Designing a minibinder against a BIG2 domain-containing protein

How can a small helical protein grip a surface made of loops? This site, on a BIG2 domain-containing protein from unclassified Caudoviricetes, mixes charged side chains and exposed backbone with aromatic rings, so a binder must reconcile polar pairing with nonpolar packing.

Target sequence: MRVATNPEPRLLTSFRVDNTDISGNVGGNATVKASYFTPADAADKSLTATVDDNTVATVTDNKDNTYTVNFLKAGTTKVHWVANDGGGAKVDANVTVTAAQ

Starting binder: SNYAAEIMRKAKNGDVDGIEKVLAILQGFYSDATIIEIIDVVFEFEKAVKKYKGKGKDDAIDLAENESVAKVEKIFKENPPQ

Predicted structure:
Amino acid sequence: MRVATNPEPRLLTSFRVDNTDISGNVGGNATVKASYFTPADAADKSLTATVDDNTVATVTDNKDNTYTVNFLKAGTTKVHWVANDGGGAKVDANVTVTAAQ
Amino acid sequence: SNYAAEIMRKAKNGDVDGIEKVLAILQGFYSDATIIEIIDVVFEFEKAVKKYKGKGKDDAIDLAENESVAKVEKIFKENPPQ
């Protein structure tokens, strides 16, 4: 049951990204959108996106809940989105970069 | 009001922002856990729609929409508003 008032800041419980199996060719990119933030009135819905191997791919925060993943070198890595509020909400995605034809 | 049908029609049309607005309203009446159950149904439907190609695509999408509406209706039924 949802309580009507809570004086404490509401932590972000969940969010989604619209692509968790990101792929493309060296020199290309893909844009991923974060959405479905729960609760909608969470005090801090900001996320930090990181990539494990920045020689394979990088991620740019476009500041509009979208993220551009840039494909630098053939290989695989992962992107991680973590809620900045310390509540532990996170999403991971696989990245597969392929050499151009 | 039939929020299940509204949510899934918006999902069929790719209207993520519209869905988020409906969910924000529902948040006043349902727990976060219930809202996340509904999001799971929407998210799986959105993934399925991306896979449908070719002849018969519209029928497959319509069937998936109807099945998803039933799932959301069941979530509402099992989690009555506070």

All structures and binding outcomes here are computed, not measured. Each candidate mutates the baseline, the best binder so far, and is compared with it.

1. Q: What does G54A do in a binder loop? A: Computed binding is essentially unchanged. Neither glycine nor alanine keeps a contact with the target. Elsewhere, binder Q27 loses its hydrogen bond to target D41, at no evident cost. G54 stays.

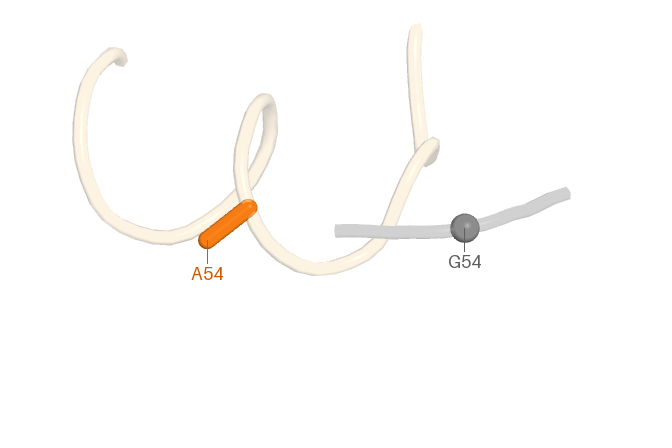
G54A, with the old binder overlaid on the new pose and no target residue near enough to draw; close-ups show old side chains gray, new ones orange and target residues blue. The close-ups each come from a single predicted structure, whose polar contacts are dashed; the text counts only contacts that most of the models share.

2. Q: How does I39W fare in the binder's helix 3? A: It is predicted to be severely damaging. Isoleucine rests against target R16 and Y36, whereas with tryptophan no reliable bound arrangement emerges. The double ring is probably too large for this space, and I39 is retained.

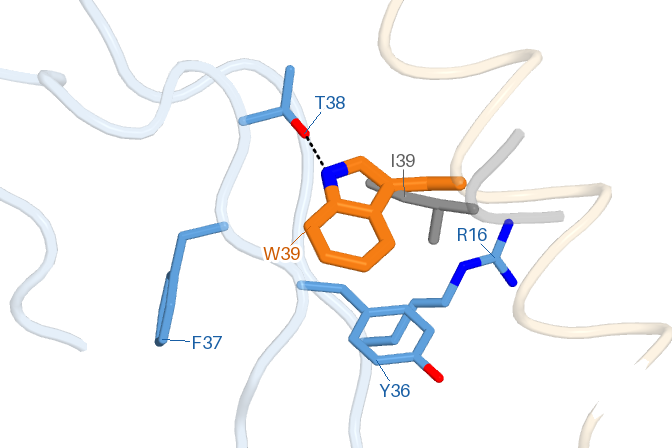
I39W with target R16, Y36, F37 and T38.

3. Q: What follows when K55Q removes a positive charge from a binder loop? A: The mutation is predicted to be tolerated, without gain. Neither side chain engages the target steadily, so the charge seems to matter little to the interface. The baseline stands.

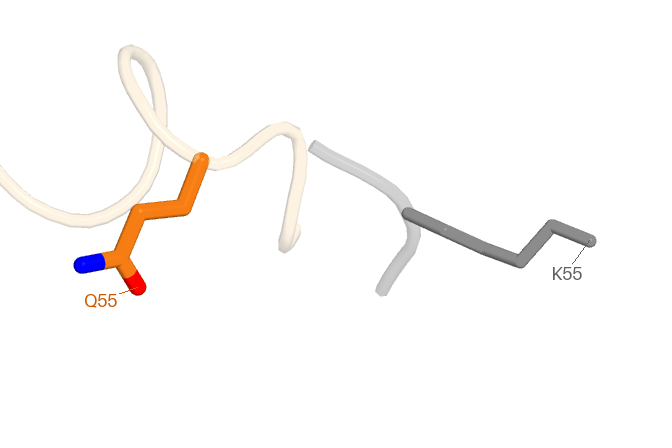
K55Q, with the old binder overlaid on the new pose and no target residue in range.

4. Q: Does Q82N, at the binder's C-terminus, make a difference? A: It ranks about the same. Neither amide has a lasting target partner. Binder D32 loses its packing on target P39, as does binder I35 on target T38, with no apparent penalty. Q82 remains.

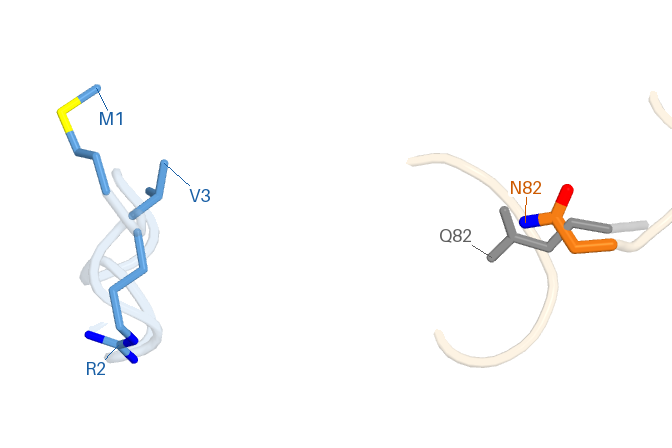
Q82N with target M1, R2 and V3.

5. Q: What happens when I36V trims a carbon from helix 3? A: The calculation is indifferent. Isoleucine lies across target T13, S14 and T38, while valine keeps only T38. The reach to T13 and S14 therefore looks dispensable, but shortening earns nothing and is not adopted.

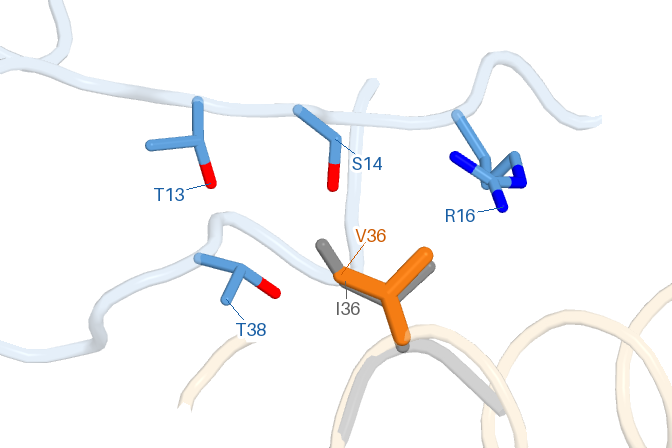
I36V with target T13, S14, R16 and T38.

6. Q: What comes of Q27E, which turns an amide into an acid in helix 2? A: Computed binding holds level. Like glutamine, glutamate sits against target P39 and A40 and hydrogen-bonds to the A40 backbone. The hydrogen bond to target D41 gives way to a close approach of like charges, while the binder residue's backbone gains a bond to target R2. These changes may offset each other. Q27 stays.

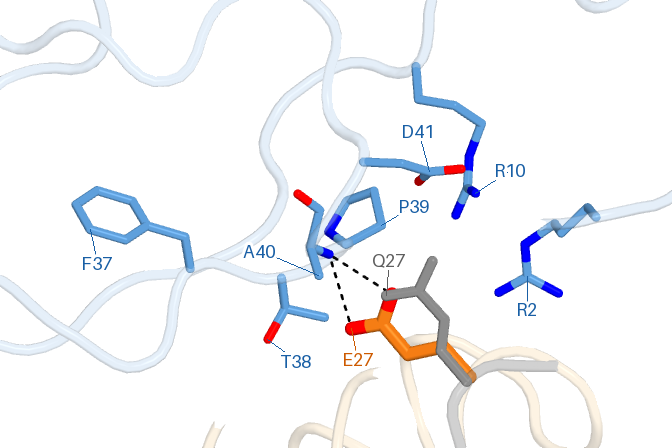
Q27E with target R2, R10, P39, A40 and D41.

7. Q: How does the calculation treat D40W in helix 3? A: The mutation is disfavored. Aspartate forms a salt bridge with target R16, whereas tryptophan only leans on it. An aromatic ring can pair well with arginine, but here it apparently cannot replace the opposite charge. D40 is kept.

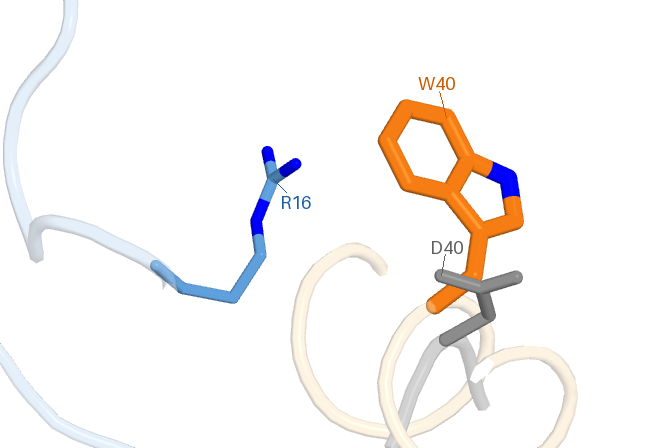
D40W with target R16.

8. Q: What about Q82S, a small hydroxyl side chain at the binder's end? A: This candidate is computed to be neutral. Serine, like glutamine and asparagine, finds no steady hold on the target, suggesting that the terminus contributes little. The baseline is unchanged.

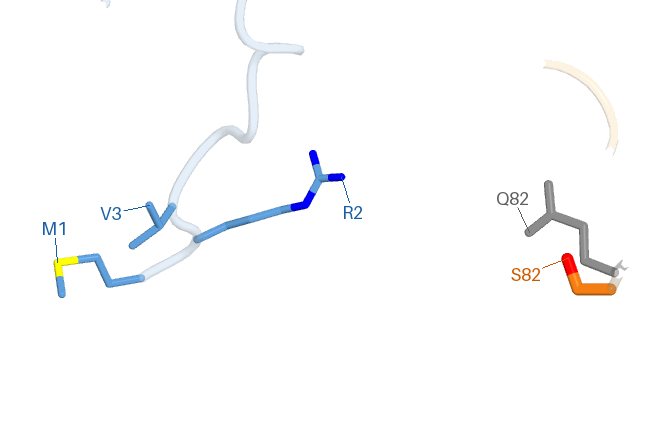
Q82S with target M1, R2 and V3.

9. Q: What is the effect of E46R, a charge reversal in helix 3? A: It is predicted to be tolerated, though no better. Glutamate hydrogen-bonds to target Y36 and packs against it, while arginine has no persistent contact. Binder F43 now touches Y36, which may compensate. E46 remains.

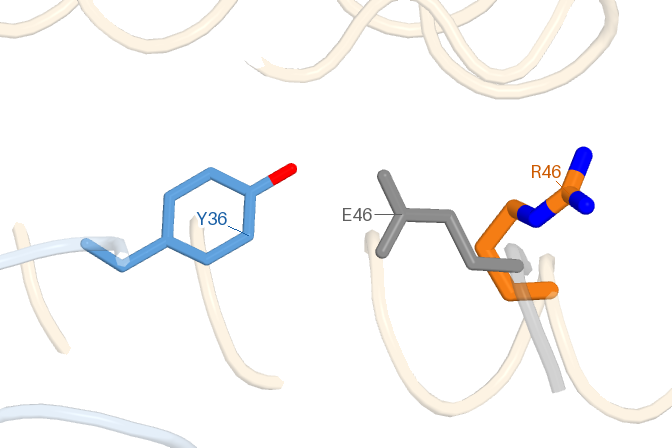
E46R with target Y36.

10. Q: Where does S31E, adding an acid to a binder loop, rank? A: It ranks alongside the baseline. Neither serine nor glutamate settles against the target, so the new charge gains no stable partner there. The mutation is set aside.

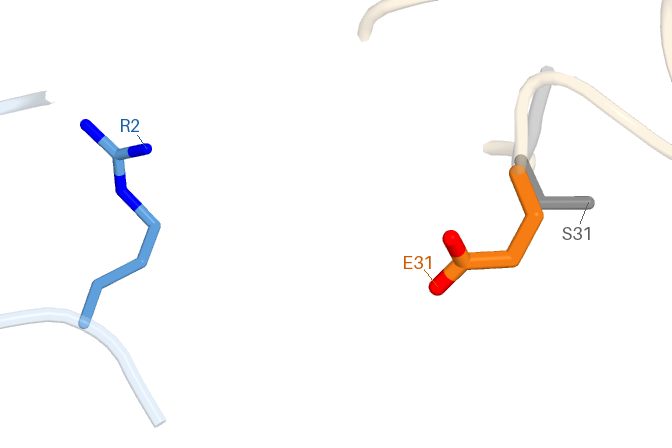
S31E with target R2.

11. Q: What does F43L, replacing a ring with a branched chain in helix 3, do? A: Computed binding barely moves. Phenylalanine touches target R16 and V17; leucine keeps R16 and trades V17 for Y36. Meanwhile, binder I39 loses contact with R16. The ring appears unnecessary, but leucine offers no net advantage, so the baseline stands.

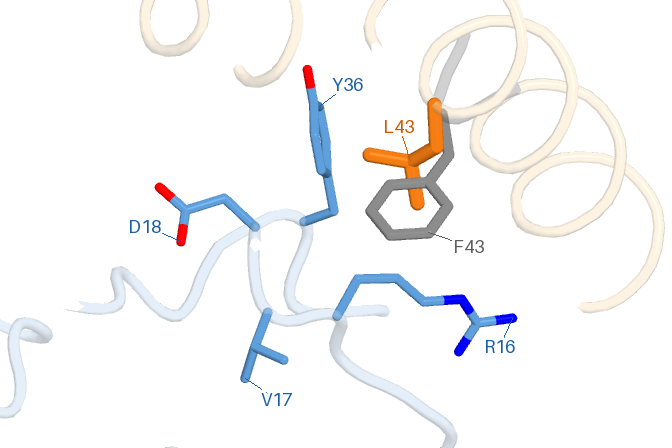
F43L with target R16, V17, D18 and Y36.

12. Q: What happens when D17E lengthens an acid in helix 2? A: Computed binding goes up. Aspartate makes a salt bridge with target K33, yet glutamate has no steady target contact, so the contacts do not explain the gain. Glutamate generally suits helices better than aspartate, which is one possible reason. D17E enters the baseline.

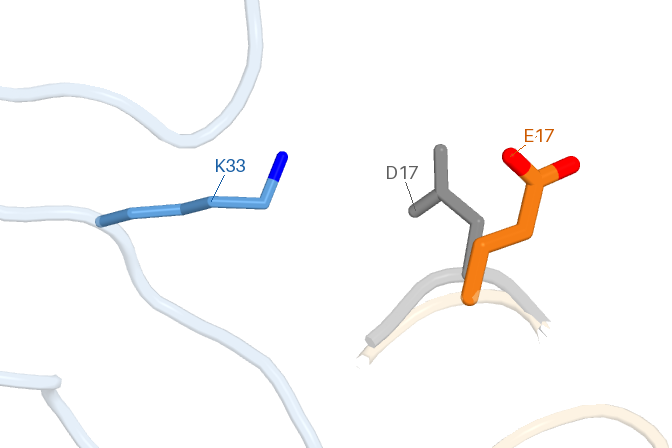
D17E with target K33.

13. Q: With E17 in the binder, how does F43V fare? A: It is favored by the calculation. In this baseline, phenylalanine contacts only target R16, while valine meets both R16 and Y36. Leucine also reaches Y36 without a gain, so that contact alone is an incomplete explanation. The smaller valine may let the helix sit more comfortably, although leucine was tried before D17E, which blurs the comparison. The baseline now carries D17E+F43V.

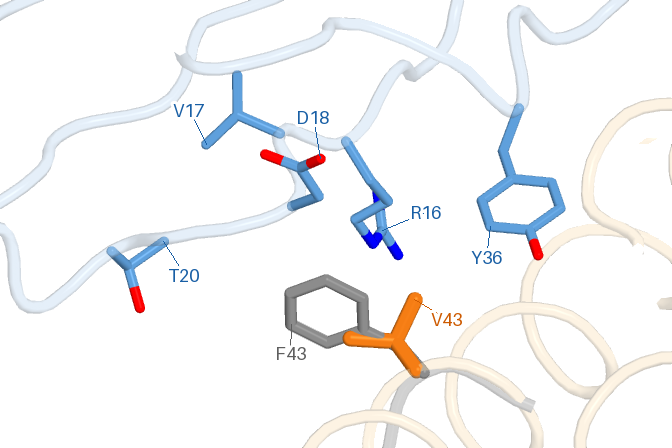
F43V with target R16, V17, D18, T20 and Y36.

14. Q: What does I39Y do in helix 3? A: It ranks far worse. Isoleucine touches target R16 and Y36; tyrosine keeps only Y36, and the binder adopts a different pose. Together with the tryptophan result, this suggests that a bulky aromatic does not fit here. I39 stays.

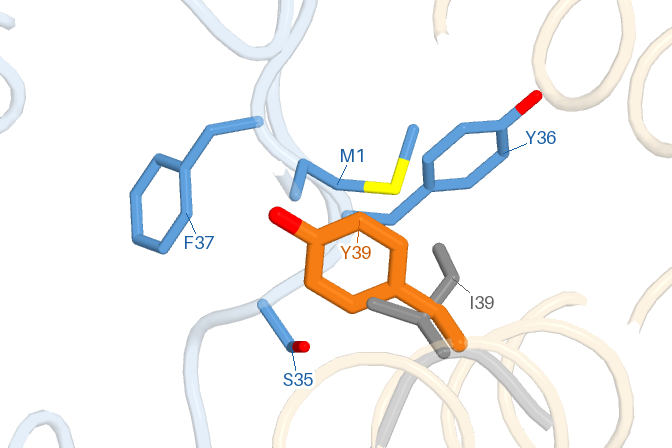
I39Y, with the old binder overlaid on the new pose, beside target M1, S35, Y36 and F37.

15. Q: What results from K50I, a nonpolar swap further along helix 3? A: It is computed to make little difference. Lysine hydrogen-bonds to the backbone of target D18, which isoleucine's side chain cannot do, and no contact replaces it. That bond seems expendable, but without a gain K50 is retained.

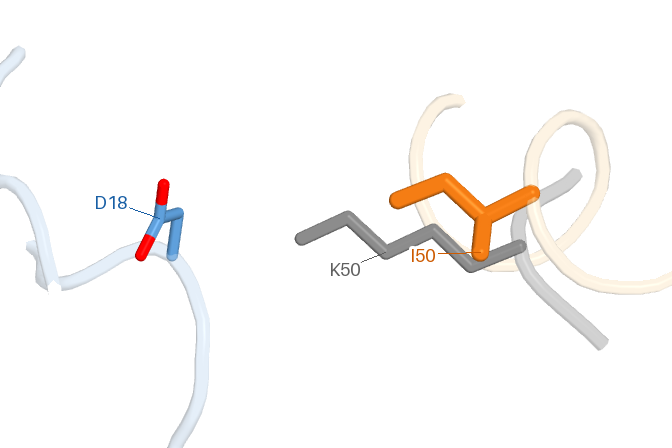
K50I with target D18.

16. Q: How does V42Y in helix 3 compare? A: Computed binding goes down sharply. Both valine and tyrosine lie against target Y36, but binder E46 loses its packing on that ring. Since E46R gives up the same contact harmlessly, crowding around Y36 is a likelier cause than that loss alone. V42 is kept.

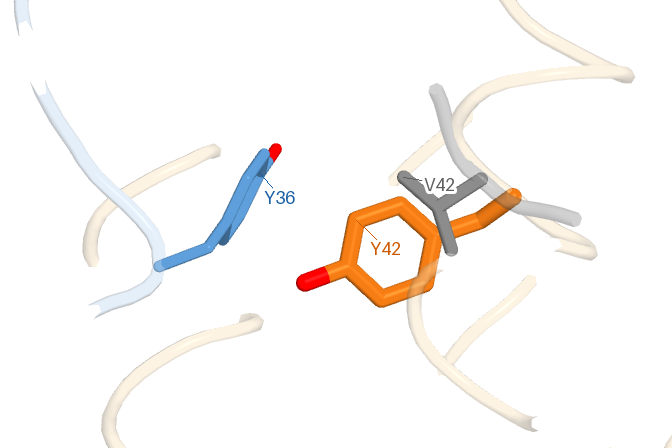
V42Y with target Y36.

The best design is D17E+F43V, which ranks far better than the start in predicted binding and has a confidently modelled interface.

Final binder: SNYAAEIMRKAKNGDVEGIEKVLAILQGFYSDATIIEIIDVVVEFEKAVKKYKGKGKDDAIDLAENESVAKVEKIFKENPPQ

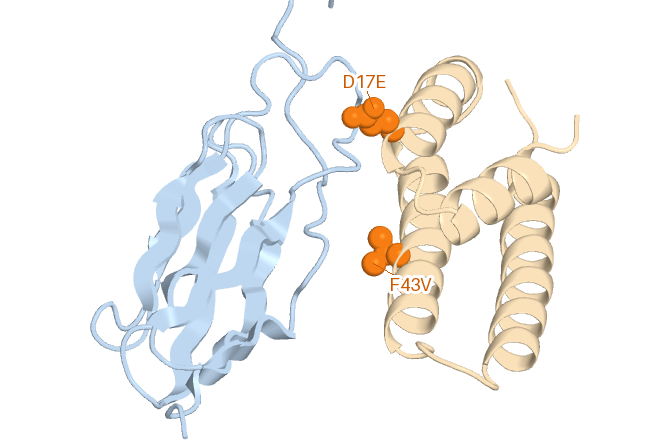
The final complex, with the target pale blue, the binder pale orange and the side chains changed by D17E+F43V as orange spheres.

What does this target want from a binder? The predictions favor compact nonpolar side chains around target Y36 and R16: isoleucine at binder position 39 and valines at 42 and 43. Binder V16, I19, E20 and E46 complete the cradle for Y36, with E20 hydrogen-bonding to its backbone. The predictions also favor an acid at binder position 40 to pair with target R16, and glutamate over aspartate at 17, despite its lack of a steady contact.

Further along the site, binder D32 pairs with target R10, binder I35 and I36 cover target T38, and binder Q27 meets target P39, A40 and D41. The needs of binder positions 16, 19, 20, 32 and 35 remain untested, while the mutations tried at 27, 36, 46, 50 and in the binder's loops are predicted to be neutral. Above all, the predictions argue against bulky aromatics at binder positions 39 and 42, and against trading the salt bridge at 40 for tryptophan packing.